Stepwise editing of an antibody Fv against a helix-turn-helix protein

The target was a helix-turn-helix domain-containing protein from Actinomycetes. Its site spanned a helix and nearby strands and loops, mixing hydrophobic side chains with basic ones.

Target sequence: MATNSSGDISEAKFLTVAEVAAMMRVSKMTVYRLVHNGDLAAVRVGRSFRVREEDANDYIRKSFYNAG

Starting Fv: VH: QVQLQQSGPRLVRPSQTLSLTCAISGDSIDSPGIFWSWIRQSPSRGLEWLGRTLPFDEGDNDYAVSVKSRITVNPDTSRNQFTLQLNSVTPEDTALYYCARESLLGKGDYFALDYWGQGTLVTVSS VL: QSALTQPASVSGSPGQSITISCTGTSSDVENPDGLSWYQQHPDKAPKVLLYEVSKRASGVSSRFSGSKSGNTASLTISGLQAEDQADYHCSSEGSNDQLVFGGGTKLTVL

Predicted structure:
């Protein structure tokens, strides 16, 4: 059970695709690819994709772990 | 079958706005993961990407640095089309203009331009 | 100048193999594994030939193959045919979500 999926939505920080791209130092096109392929979880808020900051951080950590 | 049909004036006077329309059939303009681009071609510069719109997400459009101050790309979901507006044109903007779909092909990880419009030769002259 | 450099022209005879190069610097090319090739016949729009360096678009003959080494991608056409005479353009993602094209290569079949 993931502990970061609690009902504290008001405290969760969501990032736009552009903000995730800046955080990860990759193109927005790369982030859209990751979301499209399911490698990075995203939710739809209206007509916008949003990524939980924790999920973006988790992806970054997994990427360094697997880069060996 | 995805088809991109271009329309718009072929002669534009200097300092005016160049406007072109790309109508889409066989796909929806706001399909998830699909971007829509404008490209132009001239003998002096070859193929030159101008910009893209992202109708499925409310993020900002991307524009080529060389035209960023003068370009707007507008999607129109109700008409399933998108437009190019290029302000303050000069004879240097004379080119063959294409619209294109930008998508992930097959199970690919990177975008490519898989469908192109027929092209519109726009001449900028007095 | 284009961030992707291609020779202006190449030529070959029917049945031969030819190679067209596309060279970019690491600072100007964001994702070299995403490089595409487009074929353009006279008075026609370009069409995607290869994507992701070496994957063929639907309906493209296996005579077309791609590879890369370092900063240089290569398009190879084996068993050259008259209808291969066209312009060939490489393309890749540039920095800041830009899309970049090479200058184009005119292939002449002698």
């Amino acid at each position: 059970m993931a502990t970061n999926s609690s009902g504290d939505i008001s405290e969760a920080k969501f990032l736009t695709v552009a903000e995730v791209a800046a955080m990860m130092r990759v193109s927005k096109m790369t982030v859209y690819r990751l979301v499209h392929n399911g490698d990075l979880a995203a939710v739809r808020v209206g007509r916008s994709f949003r990524v939980r900051e924790e999920d973006a951080n988790d992806y970054i950590r997994k990427s360094f772990y697997n880069a060996g | 079958q995805v088809q991109l049909q271009q329309s718009g004036p072929r002669l534009v006077r200097p300092s005016q706005t160049l406007s072109l329309t790309c109508a889409i059939s066989g796909d929806s303009i706001d399909s998830p993961g699909i971007f829509w681009s404008w490209i132009r071609q001239s003998p002096s510069r070859g193929l030159e990407w101008l910009g893209r719109t992202l109708p499925f997400d409310e993020g900002d459009n991307d524009y080529a640095v060389s035209v960023k101050s003068r370009i707007t790309v507008n999607p129109d979901t109700s008409r399933n089309q998108f437009t190019l507006q290029l302000n303050s044109v000069t004879p240097e903007d004379t080119a063959l203009y294409y619209c294109a779909r930008e998508s992930l092909l097959g199970k690919g990880d990177y975008f490519a331009l898989d469908y192109w419009g027929q092209g519109t030769l726009v001449t900028v002259s007095s | 100048q284009s961030a992707l450099t291609q020779p202006a022209s190449v030529s070959g005879s029917p049945g031969q193999s030819i190679t067209i190069s596309c060279t970019g610097t690491s600072s100007d090319v964001e994702n070299p594994d995403g490089l595409s090739w487009y074929q353009q016949h006279p008075d026609k729009a370009p069409k995607v030939l290869l994507y992701e360096v070496s994957k063929r678009a639907s309906g493209v003959s296996s005579r077309f193959s791609g590879s890369k080494s370092g900063n240089t991608a290569s398009l190879t056409i084996s068993g050259l045919q008259a209808e291969d005479q066209a312009d060939y353009h490489c393309s890749s993602e540039g920095s800041n979500d830009q899309l970049v094209f090479g200058g184009g290569t005119k292939l002449t079949v002698l």

All structures and binding outcomes described here were computed, and none was measured in an assay. Numbering is sequential along each chain and follows no antibody scheme. Binder residues are prefixed VH or VL, and unprefixed residues belong to the target. Each step was made on, and compared with, the best design so far, called the incumbent.

Step 1. VH L54F + VH D109Y changed a CDR-H2 leucine lying against Tyr32 and a CDR-H3 aspartate that touched Arg33 and hydrogen-bonded to Asn37. Binding was expected to be much stronger than that of the starting Fv, and this variant became the incumbent. VH Phe54 stayed on Tyr32, while VH Tyr109 kept a backbone hydrogen bond to Arg33 and rested against Asn37. The rings probably buried more surface, though neither edit could be credited separately.

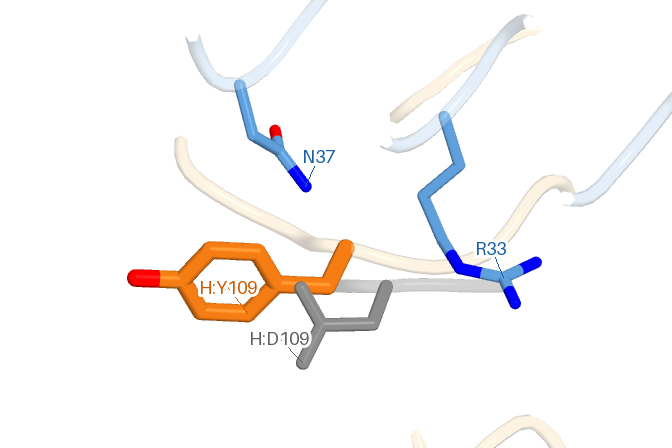
VH D109Y beside Arg33 and Asn37, with the old side chain in gray, the new one in orange and target residues in blue. Here and below, any dashes link polar atoms that lie close in one sampled model; the text goes by what most predictions agree on, which may be fewer bonds.

Step 2. VH D57W replaced a CDR-H2 aspartate that fitted against Tyr32 and Phe49, hydrogen-bonding to the former and to the backbone of the latter. The modelled complex appeared far less stable than the incumbent's. The variant could not be placed reliably on the target. Tryptophan was probably too bulky here, and could not accept hydrogen bonds as a carboxylate does.

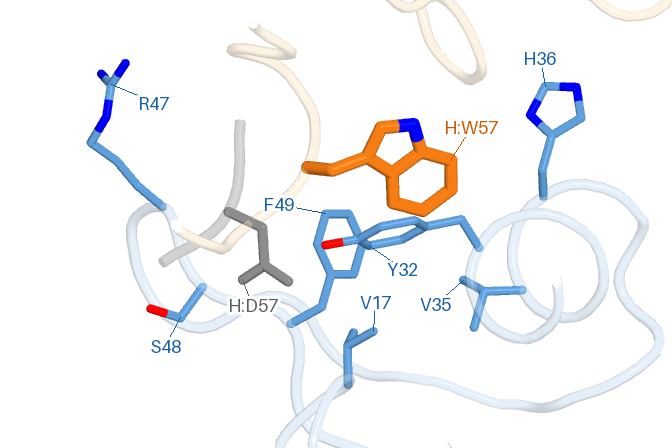
VH D57W among Tyr32, Val35, His36, Ser48 and Phe49.

Step 3. VH R52L + VH F56I altered an arginine touching Met29 and a phenylalanine that met Tyr32 and bonded through its backbone to Arg44. Predicted binding was sharply down. No dependable binding geometry emerged. Shorter side chains may have left gaps at the interface, but the two effects were not separated.

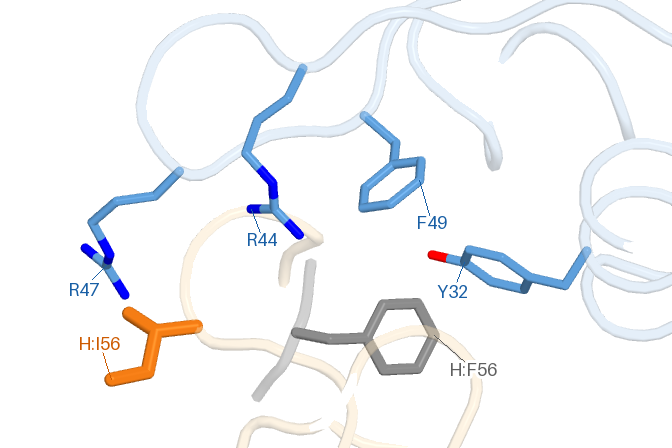
VH F56I, laid onto the earlier design's pose, near Tyr32, Arg44, Arg47 and Phe49.

Step 4. VH F54V + VL D97K changed a ring on Tyr32 and a CDR-L3 aspartate that touched Ser27 and Lys28 and hydrogen-bonded to the backbone of Lys28 and Met29. Introducing the pair greatly lowered predicted affinity. The model gave no trustworthy arrangement of the complex. The aspartate had probably capped the exposed amides at the start of the target helix, a role unsuited to lysine, and valine offered Tyr32 less surface.

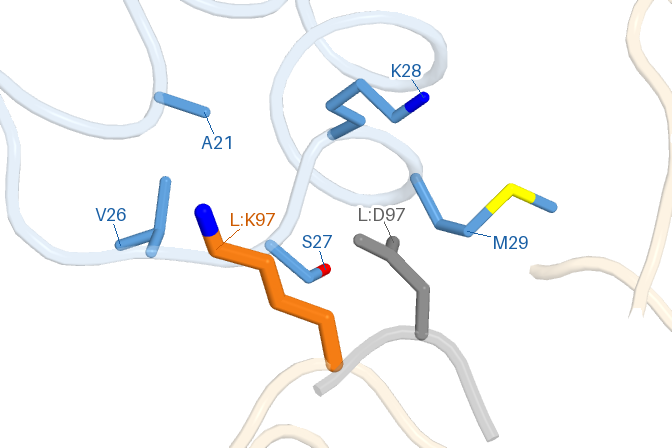
VL D97K near Val26, Ser27, Lys28 and Met29.

Step 5. VH E58D + VL E93Y edited two glutamates, the first lying along Arg47 and Ser48, the second hydrogen-bonded to Ser27 and salt-bridged to Arg33. The pair was predicted to make the Fv a far less potent binder. VH Asp58 bonded to Ser48 and VL Tyr93 met Met29, but the Fv shifted, losing CDR-H3 contacts with Arg33 and Asn37. Trading a charge partner for a bulky ring may have driven the movement.

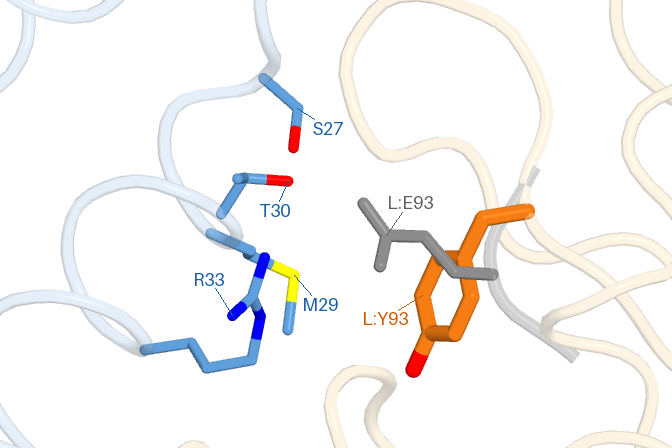
VL E93Y with Ser27, Met29, Thr30 and Arg33.

Step 6. VH L104S + VL D97N replaced a CDR-H3 leucine against His36 and the aspartate at the start of the helix. Binding was expected to be weaker than the incumbent's. VH Ser104 made no lasting contact, and VL Asn97 kept the bond to the Lys28 backbone but not that to Met29. Lost hydrophobic contact and a poorer helix cap could both have contributed.

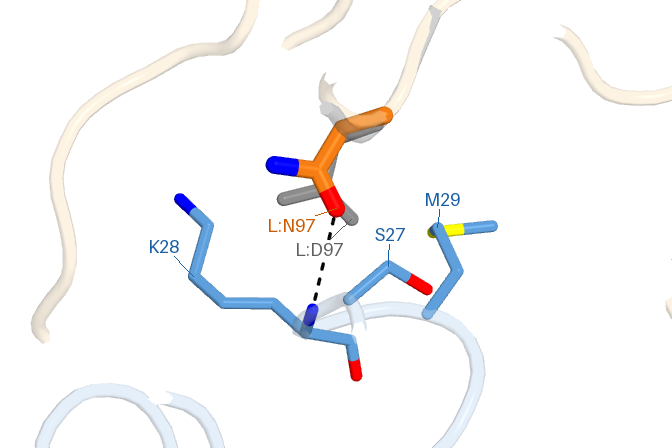
VL D97N beside Ser27, Lys28 and Met29.

Step 7. VH F56Q + VH Y109D exchanged a ring on Tyr32 and returned the tyrosine against Asn37 to aspartate. The computed complex appeared less stable than the incumbent's. Both positions kept their backbone hydrogen bonds, but VH Gln56 now touched Phe49 and VH Asp109 lay against Arg33, whose salt bridge with VL Glu93 disappeared. The polar replacements apparently did not make up for the aromatic contacts.

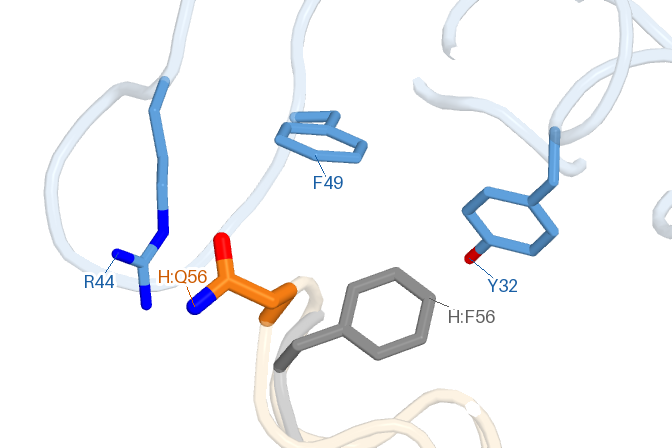
VH F56Q with Tyr32, Arg44 and Phe49.

Step 8. VH F35V changed a CDR-H1 phenylalanine spanning Met29 and Tyr32. The prediction was that binding went down. VH Val35 reached only Met29, and VL Asp97 lost its bond to the Met29 backbone. Valine was probably too short to cover side chains on successive turns of the helix.

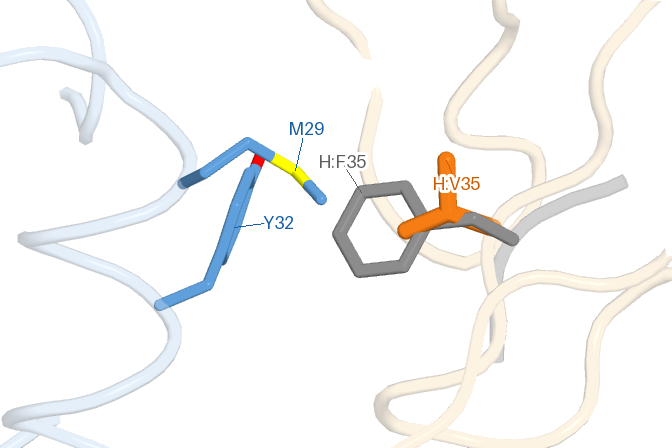
VH F35V next to Met29 and Tyr32.

Step 9. VH G33F placed a ring at a CDR-H1 glycine that had no persistent contact with the target. Introducing it raised predicted affinity, and the variant became the incumbent. VH Phe33 settled against Tyr32, Val35, His36 and Phe49. Elsewhere, VH Glu58 gained a salt bridge to Arg50 and VH Tyr109 lost its backbone bond to Arg33. The benefit most likely came from covering a largely nonpolar patch between helix and strand.

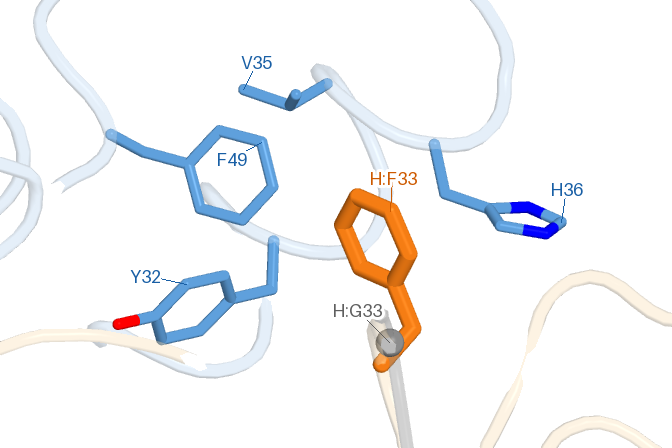
VH G33F with Tyr32, Val35, His36 and Phe49.

Step 10. VH R52Y + VH F111W changed the arginine on Met29 and a CDR-H3 phenylalanine against Met29 and Arg33. By prediction, these edits left the Fv much less potent at binding. Both new rings retained the old contacts, and VH Trp111 also reached Tyr32. However, VH Phe56 lost Tyr32 and its backbone bond to Arg44, and VH Asp57 no longer lay against Phe49. Added bulk may have unsettled CDR-H2.

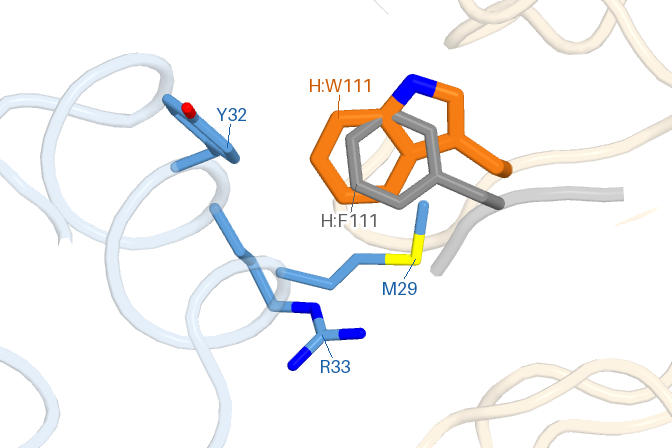
VH F111W near Met29, Tyr32 and Arg33.

Step 11. VH F35N + VH Y109H replaced the ring spanning Met29 and Tyr32 and the tyrosine now lying on Arg33 and Asn37. Binding was expected to be far weaker than the incumbent's. VH Asn35 only grazed Met29, and VH His109 made just a backbone bond to Arg33. Both sites lost close packing, the probable cause, and the first echoed step 8.

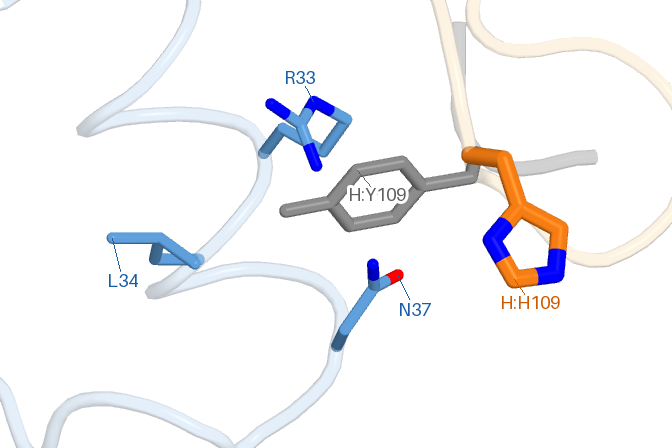
VH Y109H beside Arg33, Leu34 and Asn37.

Step 12. VH R52Q + VH Y109E altered the arginine touching Met29 and the tyrosine on Arg33 and Asn37. The modelled complex appeared much less stable than the incumbent's. Both new residues merely brushed those partners, and the Fv moved, shedding CDR-H2 contacts. An acid near Arg33 was apparently no substitute for close packing, although its effect could not be separated from the loss of VH Arg52.

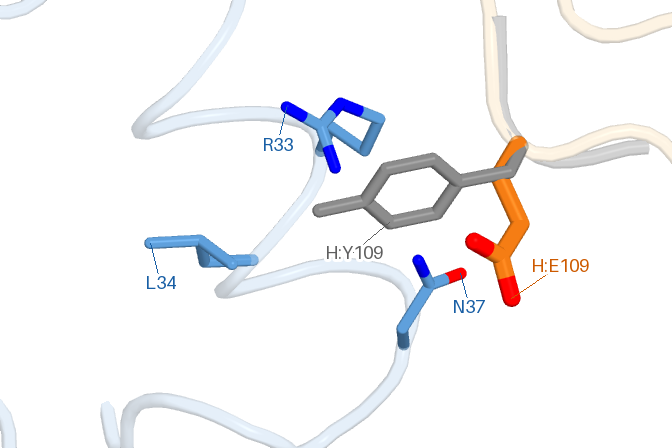
VH Y109E beside Arg33, Leu34 and Asn37.

Step 13. VH F33T exchanged the ring covering Tyr32, Val35, His36 and Phe49 for threonine. Computed binding was down. VH Thr33 touched only His36, and new salt bridges from VH Asp30 to Arg44 and Arg47 did not compensate. Together with step 9, this suggested that the patch needed a large nonpolar side chain.

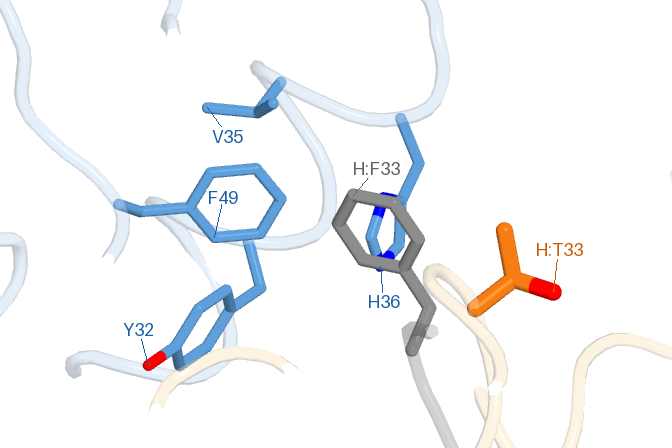
VH F33T with Tyr32, Val35, His36 and Phe49.

Step 14. VH F111P replaced the phenylalanine against Met29 and Arg33. Introducing proline lowered predicted affinity. VH Pro111 retained Met29 but did not reach Arg33. The flat ring had probably offered the arginine a surface to lie on, and proline may also have constrained the loop.

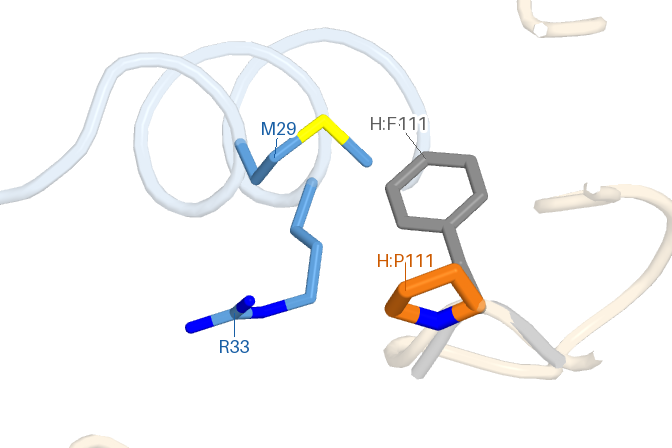
VH F111P near Met29 and Arg33.

Step 15. VH F54Y + VL D97Y put tyrosines in place of a ring on Tyr32 and the aspartate bonded to the Lys28 and Met29 backbone. The pair was predicted to render the Fv a less potent binder. VH Tyr54 kept Tyr32 and added a hydrogen bond to Lys28, whereas VL Tyr97 lay against Val26 and Ser27 without the backbone bonds. VL Glu93 also lost its bridge to Arg33. These polar losses probably outweighed the new bond.

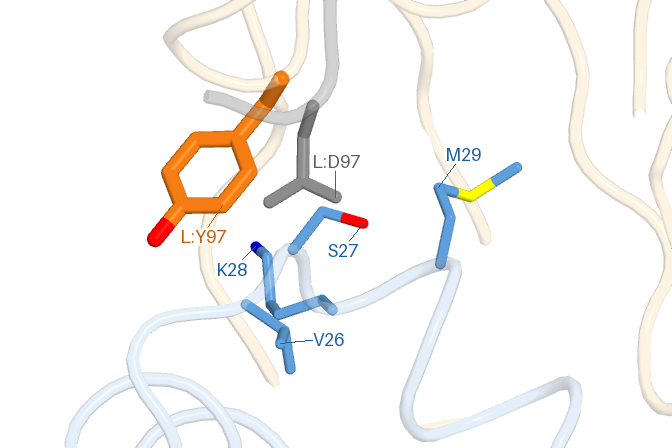
VL D97Y with Val26, Ser27, Lys28 and Met29.

Step 16. VH F54P changed the same CDR-H2 ring on Tyr32. Binding was expected to be much weaker than the incumbent's. VH Pro54 scarcely reached Tyr32, VH Phe56 lost its backbone bond to Arg44, and VH Asp57 lost its bond to the Phe49 backbone. Proline likely distorted the loop as well as removing the aromatic surface.

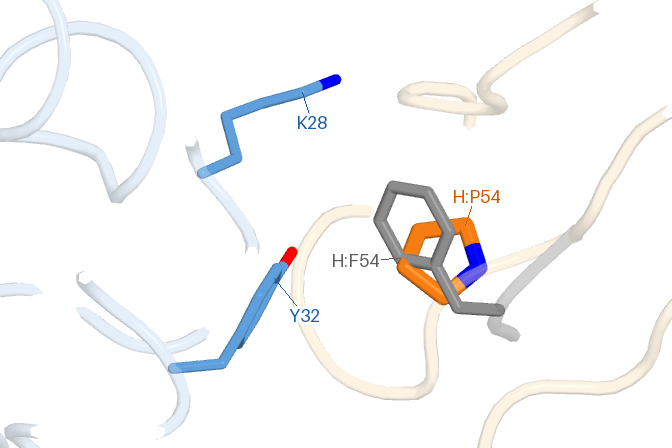
VH F54P beside Lys28 and Tyr32.

Step 17. VL D97I replaced the aspartate that touched Ser27 and Lys28 and bonded to the backbone at the start of the helix. The computed complex appeared far less stable than the incumbent's. VL Ile97 touched only Ser27, and CDR-H2 contacts were rearranged. This single edit supported the inference from steps 4, 6 and 15 that the helix amides favored a compact, charged hydrogen-bond acceptor.

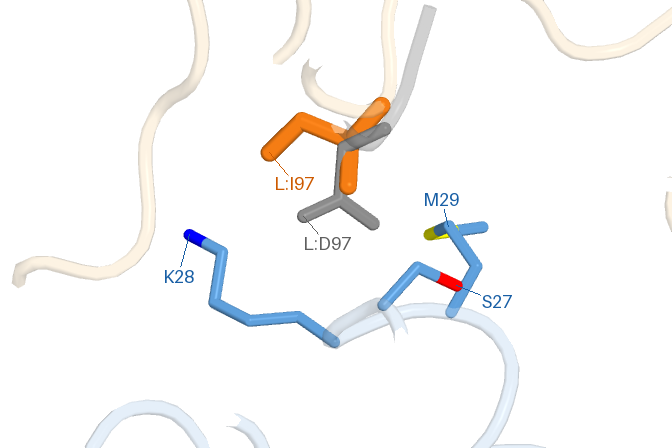
VL D97I near Ser27, Lys28 and Met29.

Step 18. VH F56Q, this time alone, changed a ring that now lay against both Tyr32 and Phe49. Predicted binding was down. VH Gln56 kept the backbone bond to Arg44 but touched neither aromatic residue, and VH Glu58 lost its bridge to Arg50. The ring therefore seemed to contribute beyond what the backbone supplied.

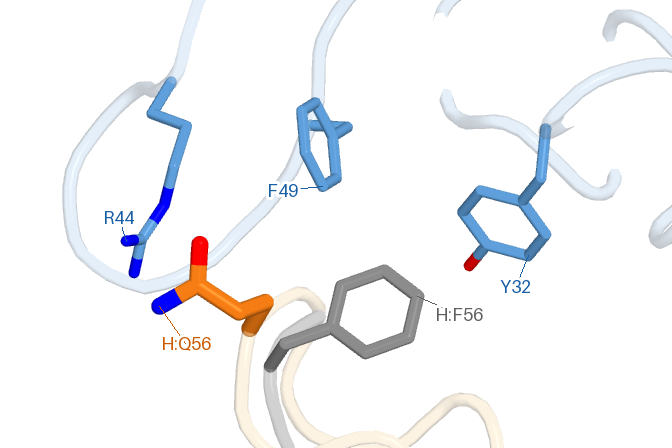
VH F56Q beside Tyr32, Arg44 and Phe49.

The best design overall was the incumbent from step 9, carrying VH G33F + VH L54F + VH D109Y. It was predicted to bind far more strongly than the starting Fv, and its interface was modelled with confidence.

Final Fv: VH: QVQLQQSGPRLVRPSQTLSLTCAISGDSIDSPFIFWSWIRQSPSRGLEWLGRTFPFDEGDNDYAVSVKSRITVNPDTSRNQFTLQLNSVTPEDTALYYCARESLLGKGYYFALDYWGQGTLVTVSS VL: QSALTQPASVSGSPGQSITISCTGTSSDVENPDGLSWYQQHPDKAPKVLLYEVSKRASGVSSRFSGSKSGNTASLTISGLQAEDQADYHCSSEGSNDQLVFGGGTKLTVL

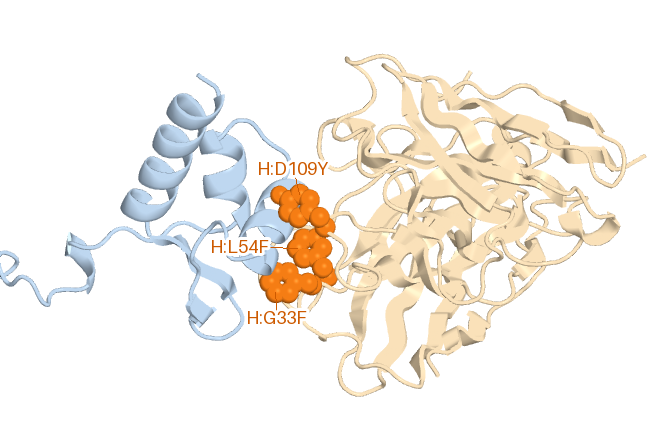
The whole final complex, with the target in pale blue, the binder in pale orange and side chains that differ from the start as orange spheres.

The predictions favored an aromatic cluster around Tyr32, built from phenylalanines at VH 33, 35, 54 and 56 and extending over Met29, Val35, His36 and Phe49. Further along the helix, they favored VH Phe111 and VH Tyr109 over Arg33, with the tyrosine also covering Asn37. Support for VH Tyr109, like that for VH Leu104 on His36 and VH Arg52 on Met29, came only from paired edits.

They also favored short acids hydrogen-bonded to the target backbone: VL Asp97 at the start of the helix and VH Asp57 at Phe49. In the final model, VL Glu93, VH Glu58 and VH Asp62 paired with Arg33, Arg50 and Lys28, respectively, although extra salt bridges did not offset lost packing in other variants. The predictions argued against replacing either backbone-binding aspartate, exchanging the interface phenylalanines for small or polar side chains, putting proline at VH 54 or VH 111, and adding bulk at VH 52 and VH 111 together.